Researcher: The starting design is a nanobody against a CheW-like domain-containing protein.

Target: MKKTSAQGSEDPILQWVTFRLDNETYGINVMQVQEVLRYTEIAPVPGAPSYVLGIINLRGNVVTVIDTRQRFGLDSAEITDNTRIVIIEADKQVVGILVDSVAEVVYLRQSEIETAPNVGNDESAKFIQGVCNKNGELLILVELDKMMSEEEWSELESI

Nanobody: EVQLVESGGGLVQPGGSLTLSCAASGFTFSRNLMAWYRQAPGKKRELVAYITASGDTDYMDSVKGRFTISRDNAKNSVYLQMNSLRAEDTAVYYCAKNLSANDDDLIIPIPYWGQGTLVTVSS

The predicted pose of the binder on its target:
């Protein structure tokens, strides 16, 4: 049912960058995203934690790229022409996340976002904020700051 | 390279009308969601309206019923018809591009927008 109630002034339109991992579509708050890059070779870092794919050079700056599928409890996937690195700011750090593809920015009313008690698996459920059914497709909204523990965020700083 | 050029701003009296235009290039326009944002002096930039590639629209509550967003895919253009203008509508208006799955250039600051056009509603 359309939200046509008088509460329109407290129901802002929010913007979400959407990306795919496996057969699911995820969204992250647009305010966390700095840019989206085509896949580029990720240089491995000897001794880095298993959840780190390596580093890339972004306009002279080193950016650590995280194995997103691993954090979401998913199997590895092949790199394709659709593979993207999404540059985000989380926990006061700038990092890249490797995703299967990036779709679009989706505009949602706050009221369209529902709680998600059984969405995701044991790994991803920890950072799911909510869900929205948009055009017959389930969009899973995630909080990337919670993707890593405080200890893991500290490990990333040392790289 | 993506370019968005806004035009059509100006000085108008309360209750008046203006049509803003945005000419777009450097991407597959017909597959992209397009939007208008505005920024009043001393305020954050806010979303005014958007139109999807399929033509679906939505508006911020304060402009709903007064503003109409539209697009012309043949001209790679998006428009904002603004009616019943109020002093609170005074702002710089920005045309903005969304990400698209069919966009060949995926190095995109979000949102990507033009230089803006000033609308002044003065009583």
């Amino acid at each position: 049912m359309k939200k046509t109630s008088a509460q329109g002034s407290e129901d802002p339109i929010l913007q979400w960058v959407t990306f795919r991992l496996d057969n699911e579509t995820y969204g992250i708050n647009v305010m966390q995203v700095q840019e989206v890059l085509r896949y580029t070779e990720i240089a491995p870092v000897p001794g880095a934690p298993s959840y780190v794919l390596g580093i890339i050079n972004l306009r002279g700056n080193v950016v650590t790229v995280i194995d997103t599928r691993q954090r979401f409890g998913l199997d590895s996937a092949e790199i394709t022409d659709n593979t993207r690195i999404v540059i985000i700011e989380a926990d006061k750090q700038v990092v890249g996340i490797l995703v299967d593809s990036v779709a679009e920015v989706v505009y949602l009313r706050q009221s369209e976002i529902e709680t998600a008690p059984n969405v995701g698996n044991d790994e991803s459920a920890k950072f799911i904020q909510g869900v929205c059914n948009k055009n017959g497709e389930l969009l899973i909204l995630v909080e990337l700051d919670k993707m890593m523990s405080e200890e893991e965020w500290s490990e990333l700083e040392s790289i | 390279e993506v370019q968005l050029v806004e035009s059509g701003g100006g000085l108008v009296q309360p209750g008046g009308s203006l049509t803003l235009s945005c000419a777009a290039s450097g991407f597959t326009f017909s597959r992209n969601l397009m939007a208008w944002y505005r920024q009043a002096p001393g305020k954050k930039r806010e979303l005014v309206a958007y139109i999807t590639a399929s033509g679906d629209t939505d508006y911020m509550d304060s402009v709903k019923g007064r503003f109409t967003i539209s697009r012309d895919n043949a001209k790679n253009s998006v428009y904002l018809q603004m009616n019943s203008l109020r002093a609170e509508d005074t702002a710089v208006y920005y045309c903005a591009k969304n990400l698209s799955a069919n966009d060949d250039d995926l190095i995109i600051p979000i949102p990507y927008w033009g230089q803006g056009t000033l609308v002044t509603v003065s009583s």

With residues numbered sequentially along each chain, how does it sit?

Modeller: Every structure and ranking here is a computed prediction of how a variant meets the target, not a measurement. The binder's Leu33, Tyr37, Leu47 and Tyr50 gather around target Tyr107, while its Asp58 and Asp61 form salt bridges with target Arg109. CDR3 runs along the target strand from Ala103 to Val105.

Researcher: What does Leu33→Ser do in CDR1, where the leucine rests against target Tyr107?

Modeller: The design ranks about the same, so the start is kept. Serine only grazes target Glu104 and Tyr107. Elsewhere, hydrogen bonds appear to target Asp11, Arg38 and Val105 and one to Ala103 disappears, so gains and losses may cancel.

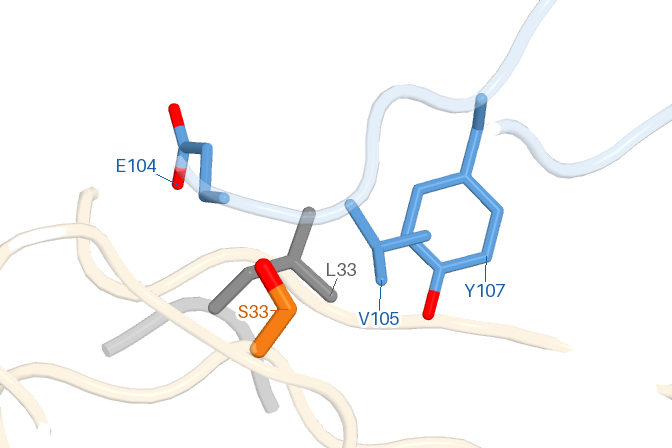
Leu33→Ser beside target Glu104, Val105 and Tyr107, with the old side chain gray, the new one orange and target residues blue. The close-ups each come from a single predicted structure, whose polar contacts are dashed; the discussion ignores those that don't recur across predictions.

Researcher: And Tyr50→Trp + Asp58→Ile? These CDR2 residues meet target Tyr107 and Arg109, respectively.

Modeller: That ranks lower than the start, with no reliable pose. Isoleucine cannot make the salt bridge and tryptophan may be too bulky, but their effects cannot be separated.

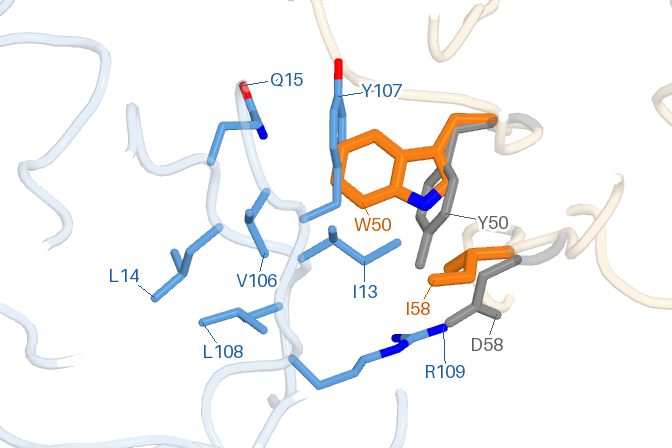
Tyr50→Trp + Asp58→Ile laid onto the earlier pose, near target Ile13, Tyr107 and Arg109.

Researcher: In CDR3, Asn98 touches target Val105 and hydrogen-bonds to its backbone. What about Asn98→Trp?

Modeller: It ranks lower than the start, and its placement is uncertain. The large ring may not fit beside the target strand.

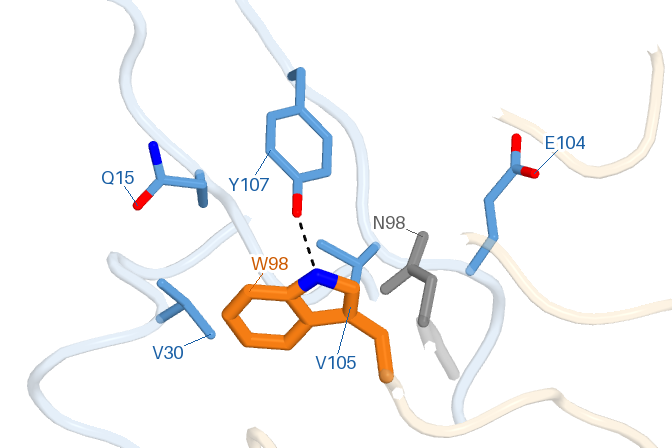
Asn98→Trp with target Gln15, Val105 and Tyr107.

Researcher: And Asn98→Pro, at that same contact with target Val105?

Modeller: This ranks far higher and becomes the best design so far. Proline lies against target Val105 and Tyr107, and binder Leu99 gains a backbone hydrogen bond with Val105. That bond also appears with Leu33→Ser, so proline's packing and its stiffening of the loop probably matter too.

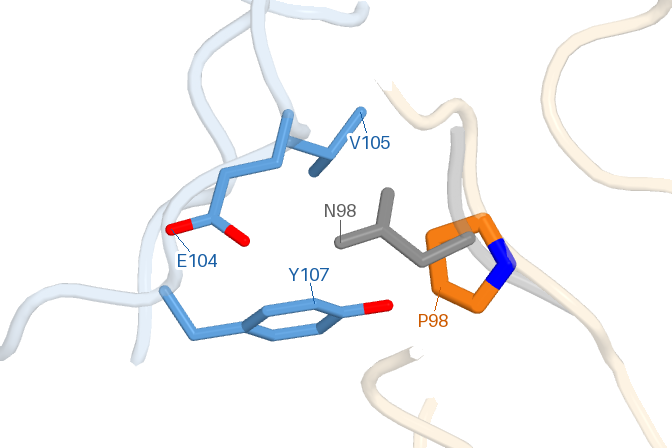
Asn98→Pro with target Glu104, Val105 and Tyr107.

Researcher: With Pro98 carried forward, what about Leu99→His + Ile108→Lys in CDR3? Leu99 touches target Val102 besides bonding to Val105, and Ile108 has both packing and a backbone bond with target Val36.

Modeller: The pair ranks far lower than the best design so far. No dependable pose emerges, but both substitutions bring polar groups to valine surfaces, a likely mismatch.

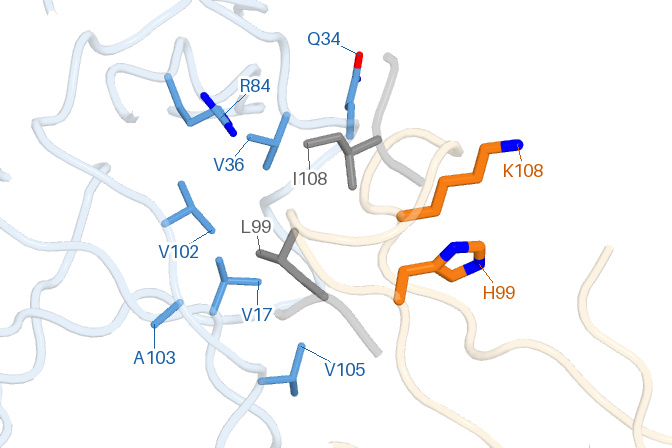
Leu99→His + Ile108→Lys with target Val36, Val102 and Val105.

Researcher: What happens with Asn102→Asp, at a CDR3 position with no consistent target contact?

Modeller: It ranks lower. Aspartate finds no steady partner either, so the contacts do not explain the drop.

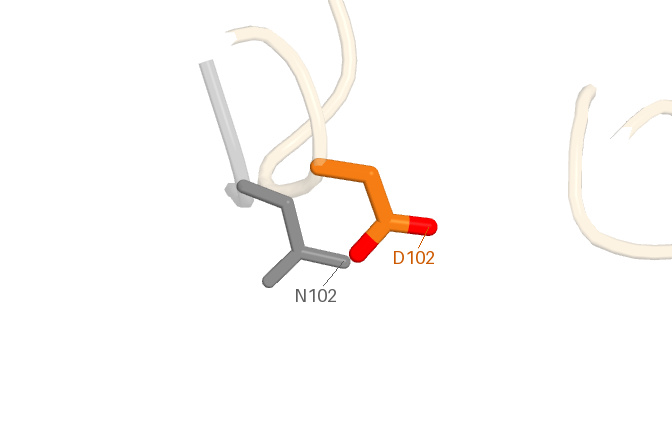
Asn102→Asp, with no target residue near enough to draw.

Researcher: How about Leu99→Phe + Asp104→Glu? Leu99 meets target Val102 and Val105, while Asp104, also in CDR3, has a backbone hydrogen bond to target Arg38 and a salt bridge with Arg84.

Modeller: The design ranks far lower. Phenylalanine touches target Val102 and Glu104 but loses the Val105 bond, and the new glutamate keeps only the Arg38 bond. Either loss could outweigh the framework's added packing against target Gln15.

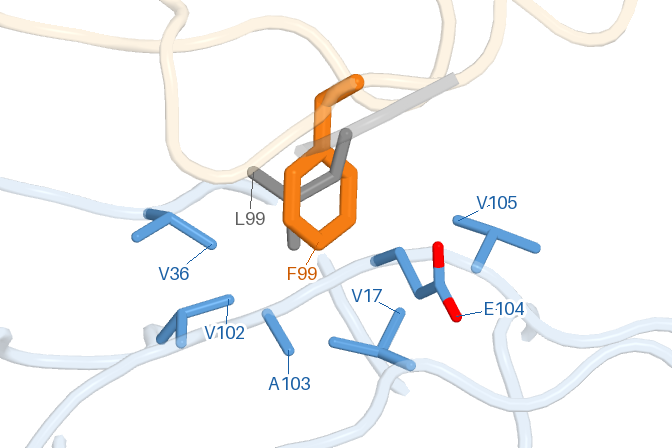
Leu99→Phe with target Val102, Glu104 and Val105.

Researcher: And Asp58→Phe + Pro98→Ser? Here Asp58 touches target Ile13 and pairs with Arg109, and Pro98 rests on target Val105 and Tyr107.

Modeller: Together they rank far lower, with no trustworthy placement. The missing charge, a more flexible CDR3 or both may be responsible.

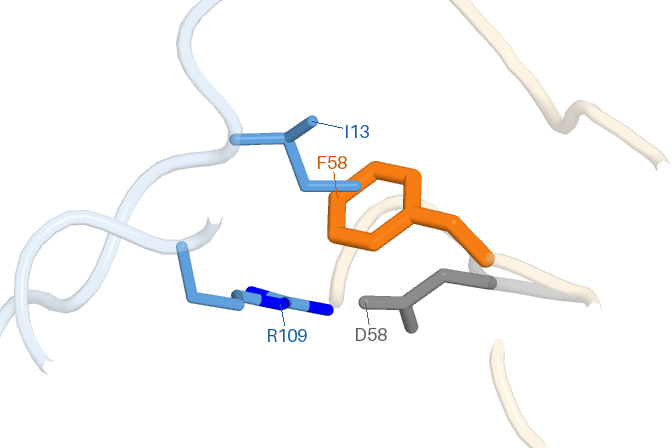
Asp58→Phe laid onto the earlier pose, beside target Ile13 and Arg109.

Researcher: What about Tyr50→Val + Leu99→Lys? The tyrosine covers target Ile13 and Tyr107, and the leucine meets target Val102 and Val105.

Modeller: That ranks far lower, and the pose is unresolved. Valine has less reach than tyrosine, and lysine would bring charge to a nonpolar patch, so either could hurt.

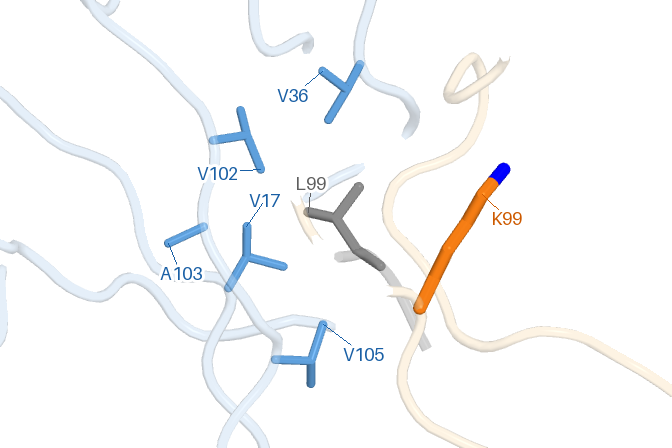
Leu99→Lys among target Val17, Val36, Val102 and Val105.

Researcher: And Leu99→Ser alone, at those same leucine contacts?

Modeller: It ranks far lower, without a settled pose. Serine could in principle make the same backbone bond, which suggests that leucine's hydrophobic side chain matters in itself.

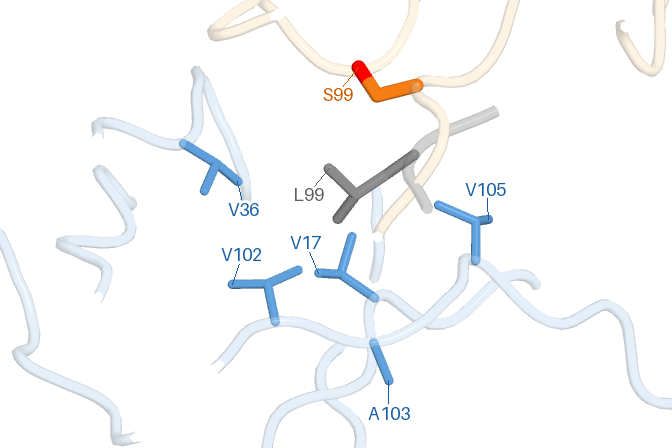
Leu99→Ser among target Val17, Val36, Val102 and Val105.

Researcher: CDR3's Ala101 sits against target Ala103. How does Ala101→Ile fare?

Modeller: Far lower than the best design so far. Its placement is unclear, though a branched side chain might crowd the loop's close approach to the strand.

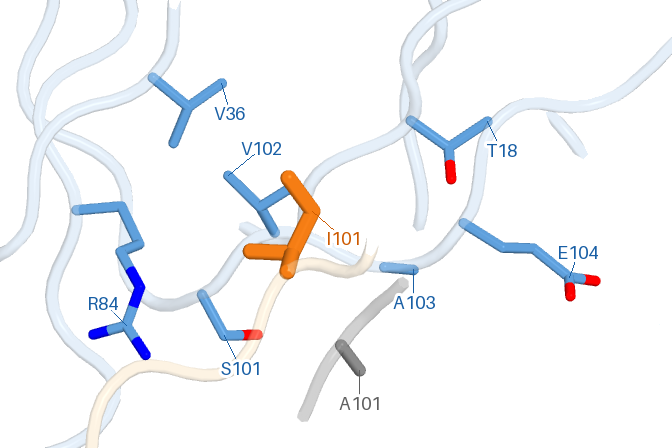
Ala101→Ile laid onto the earlier pose, near target Val102, Ala103 and Glu104.

Researcher: What about Leu33→Lys + Ala35→Asp in CDR1? Leu33 leans on target Tyr107, which Ala35 only brushes.

Modeller: This ranks higher, and both substitutions are carried forward. Lys33 forms a salt bridge with target Glu104 and a hydrogen bond to the Val105 backbone, while Asp35 hydrogen-bonds to target Gln15 and Tyr107. Both pack against Tyr107, although binder Tyr37 and Pro98 lose their contacts with it. The new polar network probably more than compensates.

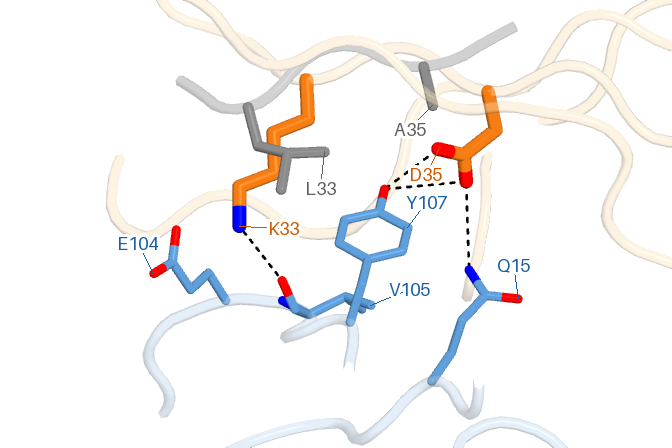
Leu33→Lys + Ala35→Asp with target Gln15, Glu104, Val105 and Tyr107.

Researcher: And Ala101→Asp + Ile110→Leu in CDR3? Ala101 now has packing and a backbone bond with target Ala103. Ile110 lies along target Val33 through Val36, with a backbone bond to Gln34.

Modeller: The pair ranks far lower than the best design so far. Aspartate loses the Ala103 bond, and leucine keeps its backbone bond but packs only against Val33 and Val36. Binder Asp104 also loses a salt bridge with target Arg38. Either substitution may loosen the loop's fit.

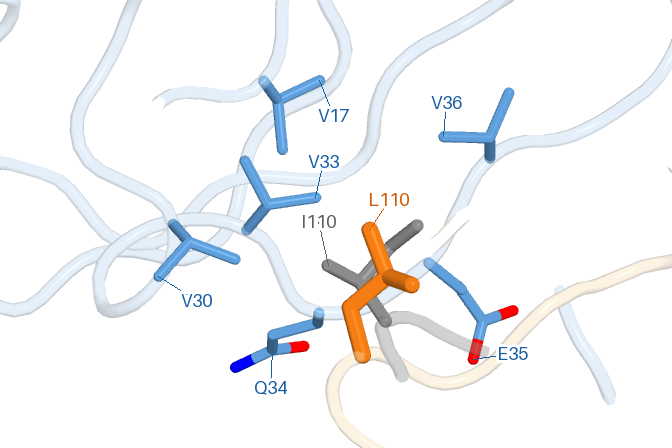
Ile110→Leu with target Val33, Gln34, Glu35 and Val36.

Researcher: What does Lys33→Leu do with Asp35 left in place? The lysine contacts target Glu104, Val105 and Tyr107.

Modeller: The design ranks far lower. Leucine retains only the Tyr107 packing, and CDR3 loses contacts with target Ala103, Glu104 and Arg38. This isolates Lys33 as important when Asp35 is present, probably through its salt bridge and hydrogen bond.

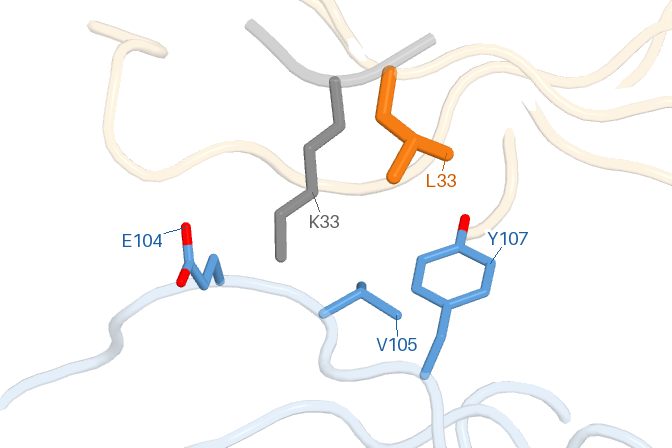
Lys33→Leu with target Glu104, Val105 and Tyr107.

Researcher: CDR3's Leu106 lies against target Arg38 and pairs with its backbone. What about Leu106→Gly?

Modeller: It ranks far lower. Glycine loses both contacts and merely skims target Val36, while binder Asp104 loses its salt bridges with target Arg38 and Arg84. Removing the side chain and freeing the backbone likely unsettles this stretch.

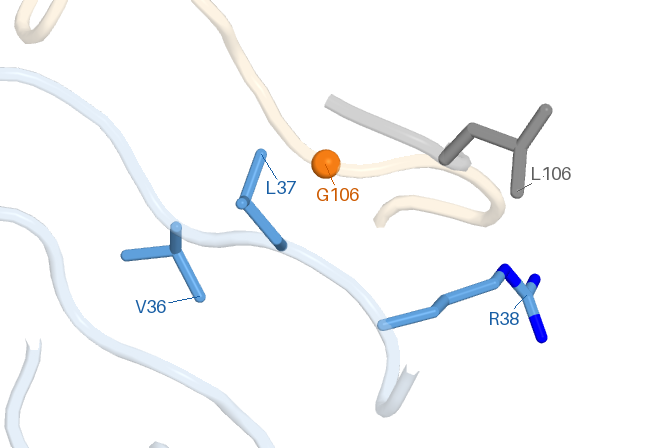
Leu106→Gly with target Val36, Leu37 and Arg38.

Researcher: And Pro111→Phe, where the CDR3 proline has no lasting target contact?

Modeller: That ranks higher and becomes the best design so far. Phenylalanine reaches target Val30. Binder Ile110 trades target Val36 for Val17 and Val30, and binder Leu99 picks up Val36. Wider hydrophobic coverage plausibly outweighs a lost hydrogen bond to target Arg38.

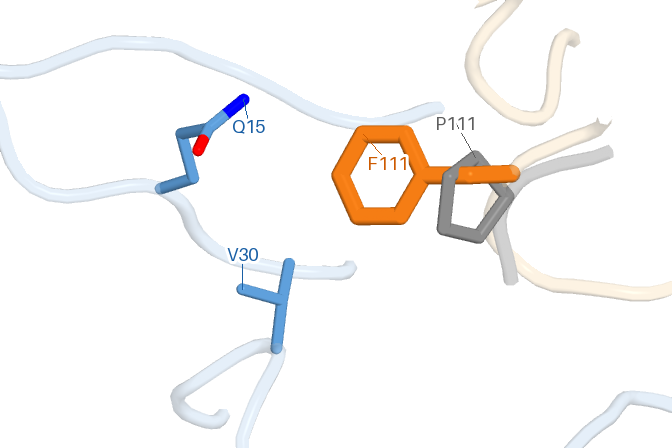
Pro111→Phe with target Gln15 and Val30.

Researcher: How about Ala101→Val + Pro109→His? Ala101 still touches and bonds to target Ala103, while Pro109, further along CDR3, hardly reaches target Gln34 and Glu35.

Modeller: This design ranks far lower. Valine keeps both Ala103 contacts, and histidine has no regular partner. Elsewhere, CDR3 both gains and loses contacts with target Val36 and Arg38, giving up the Arg38 salt bridge. The contacts offer no clear explanation.

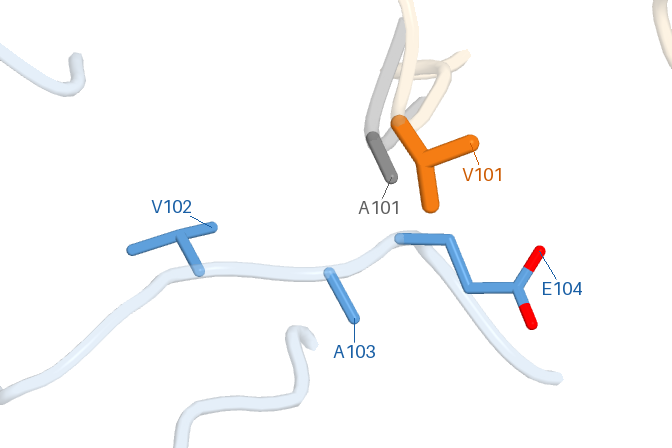
Ala101→Val with target Val102, Ala103 and Glu104.

Researcher: Which design is best overall?

Modeller: The one carrying Leu33→Lys + Ala35→Asp + Asn98→Pro + Pro111→Phe. It ranks far higher than the start, with a confidently predicted interface.

Its sequence: EVQLVESGGGLVQPGGSLTLSCAASGFTFSRNKMDWYRQAPGKKRELVAYITASGDTDYMDSVKGRFTISRDNAKNSVYLQMNSLRAEDTAVYYCAKPLSANDDDLIIPIFYWGQGTLVTVSS

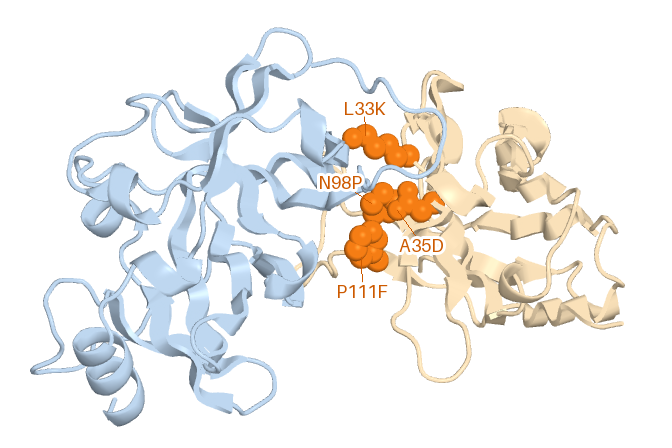
The final complex, with the target pale blue, the binder pale orange and side chains that differ from the start as orange spheres.

Researcher: So what does this target want from a binder?

Modeller: The predictions favor a CDR3 that pairs its backbone with target strands at Val36, Arg38, Ala103 and Val105 while covering the nearby valines. On the binder, that means proline at 98, leucine at 99 and 106, and phenylalanine at 111. Small alanine appears to suit 101, and isoleucine 108 and 110, though those two change only in paired substitutions.

Outside CDR3, they favor binder Lys33 facing target Glu104, together with binder Asp35 facing target Gln15 and Tyr107. The binder's Leu47 and Tyr50 cover target Ile13 and Tyr107, and its acidic residues at 58 and 61 complement target Arg109.

On the binder side, the predictions argue against tryptophan at 98, polar residues at 99, larger side chains at 101, aspartate at 102, glycine at 106, and giving up Lys33 while keeping Asp35.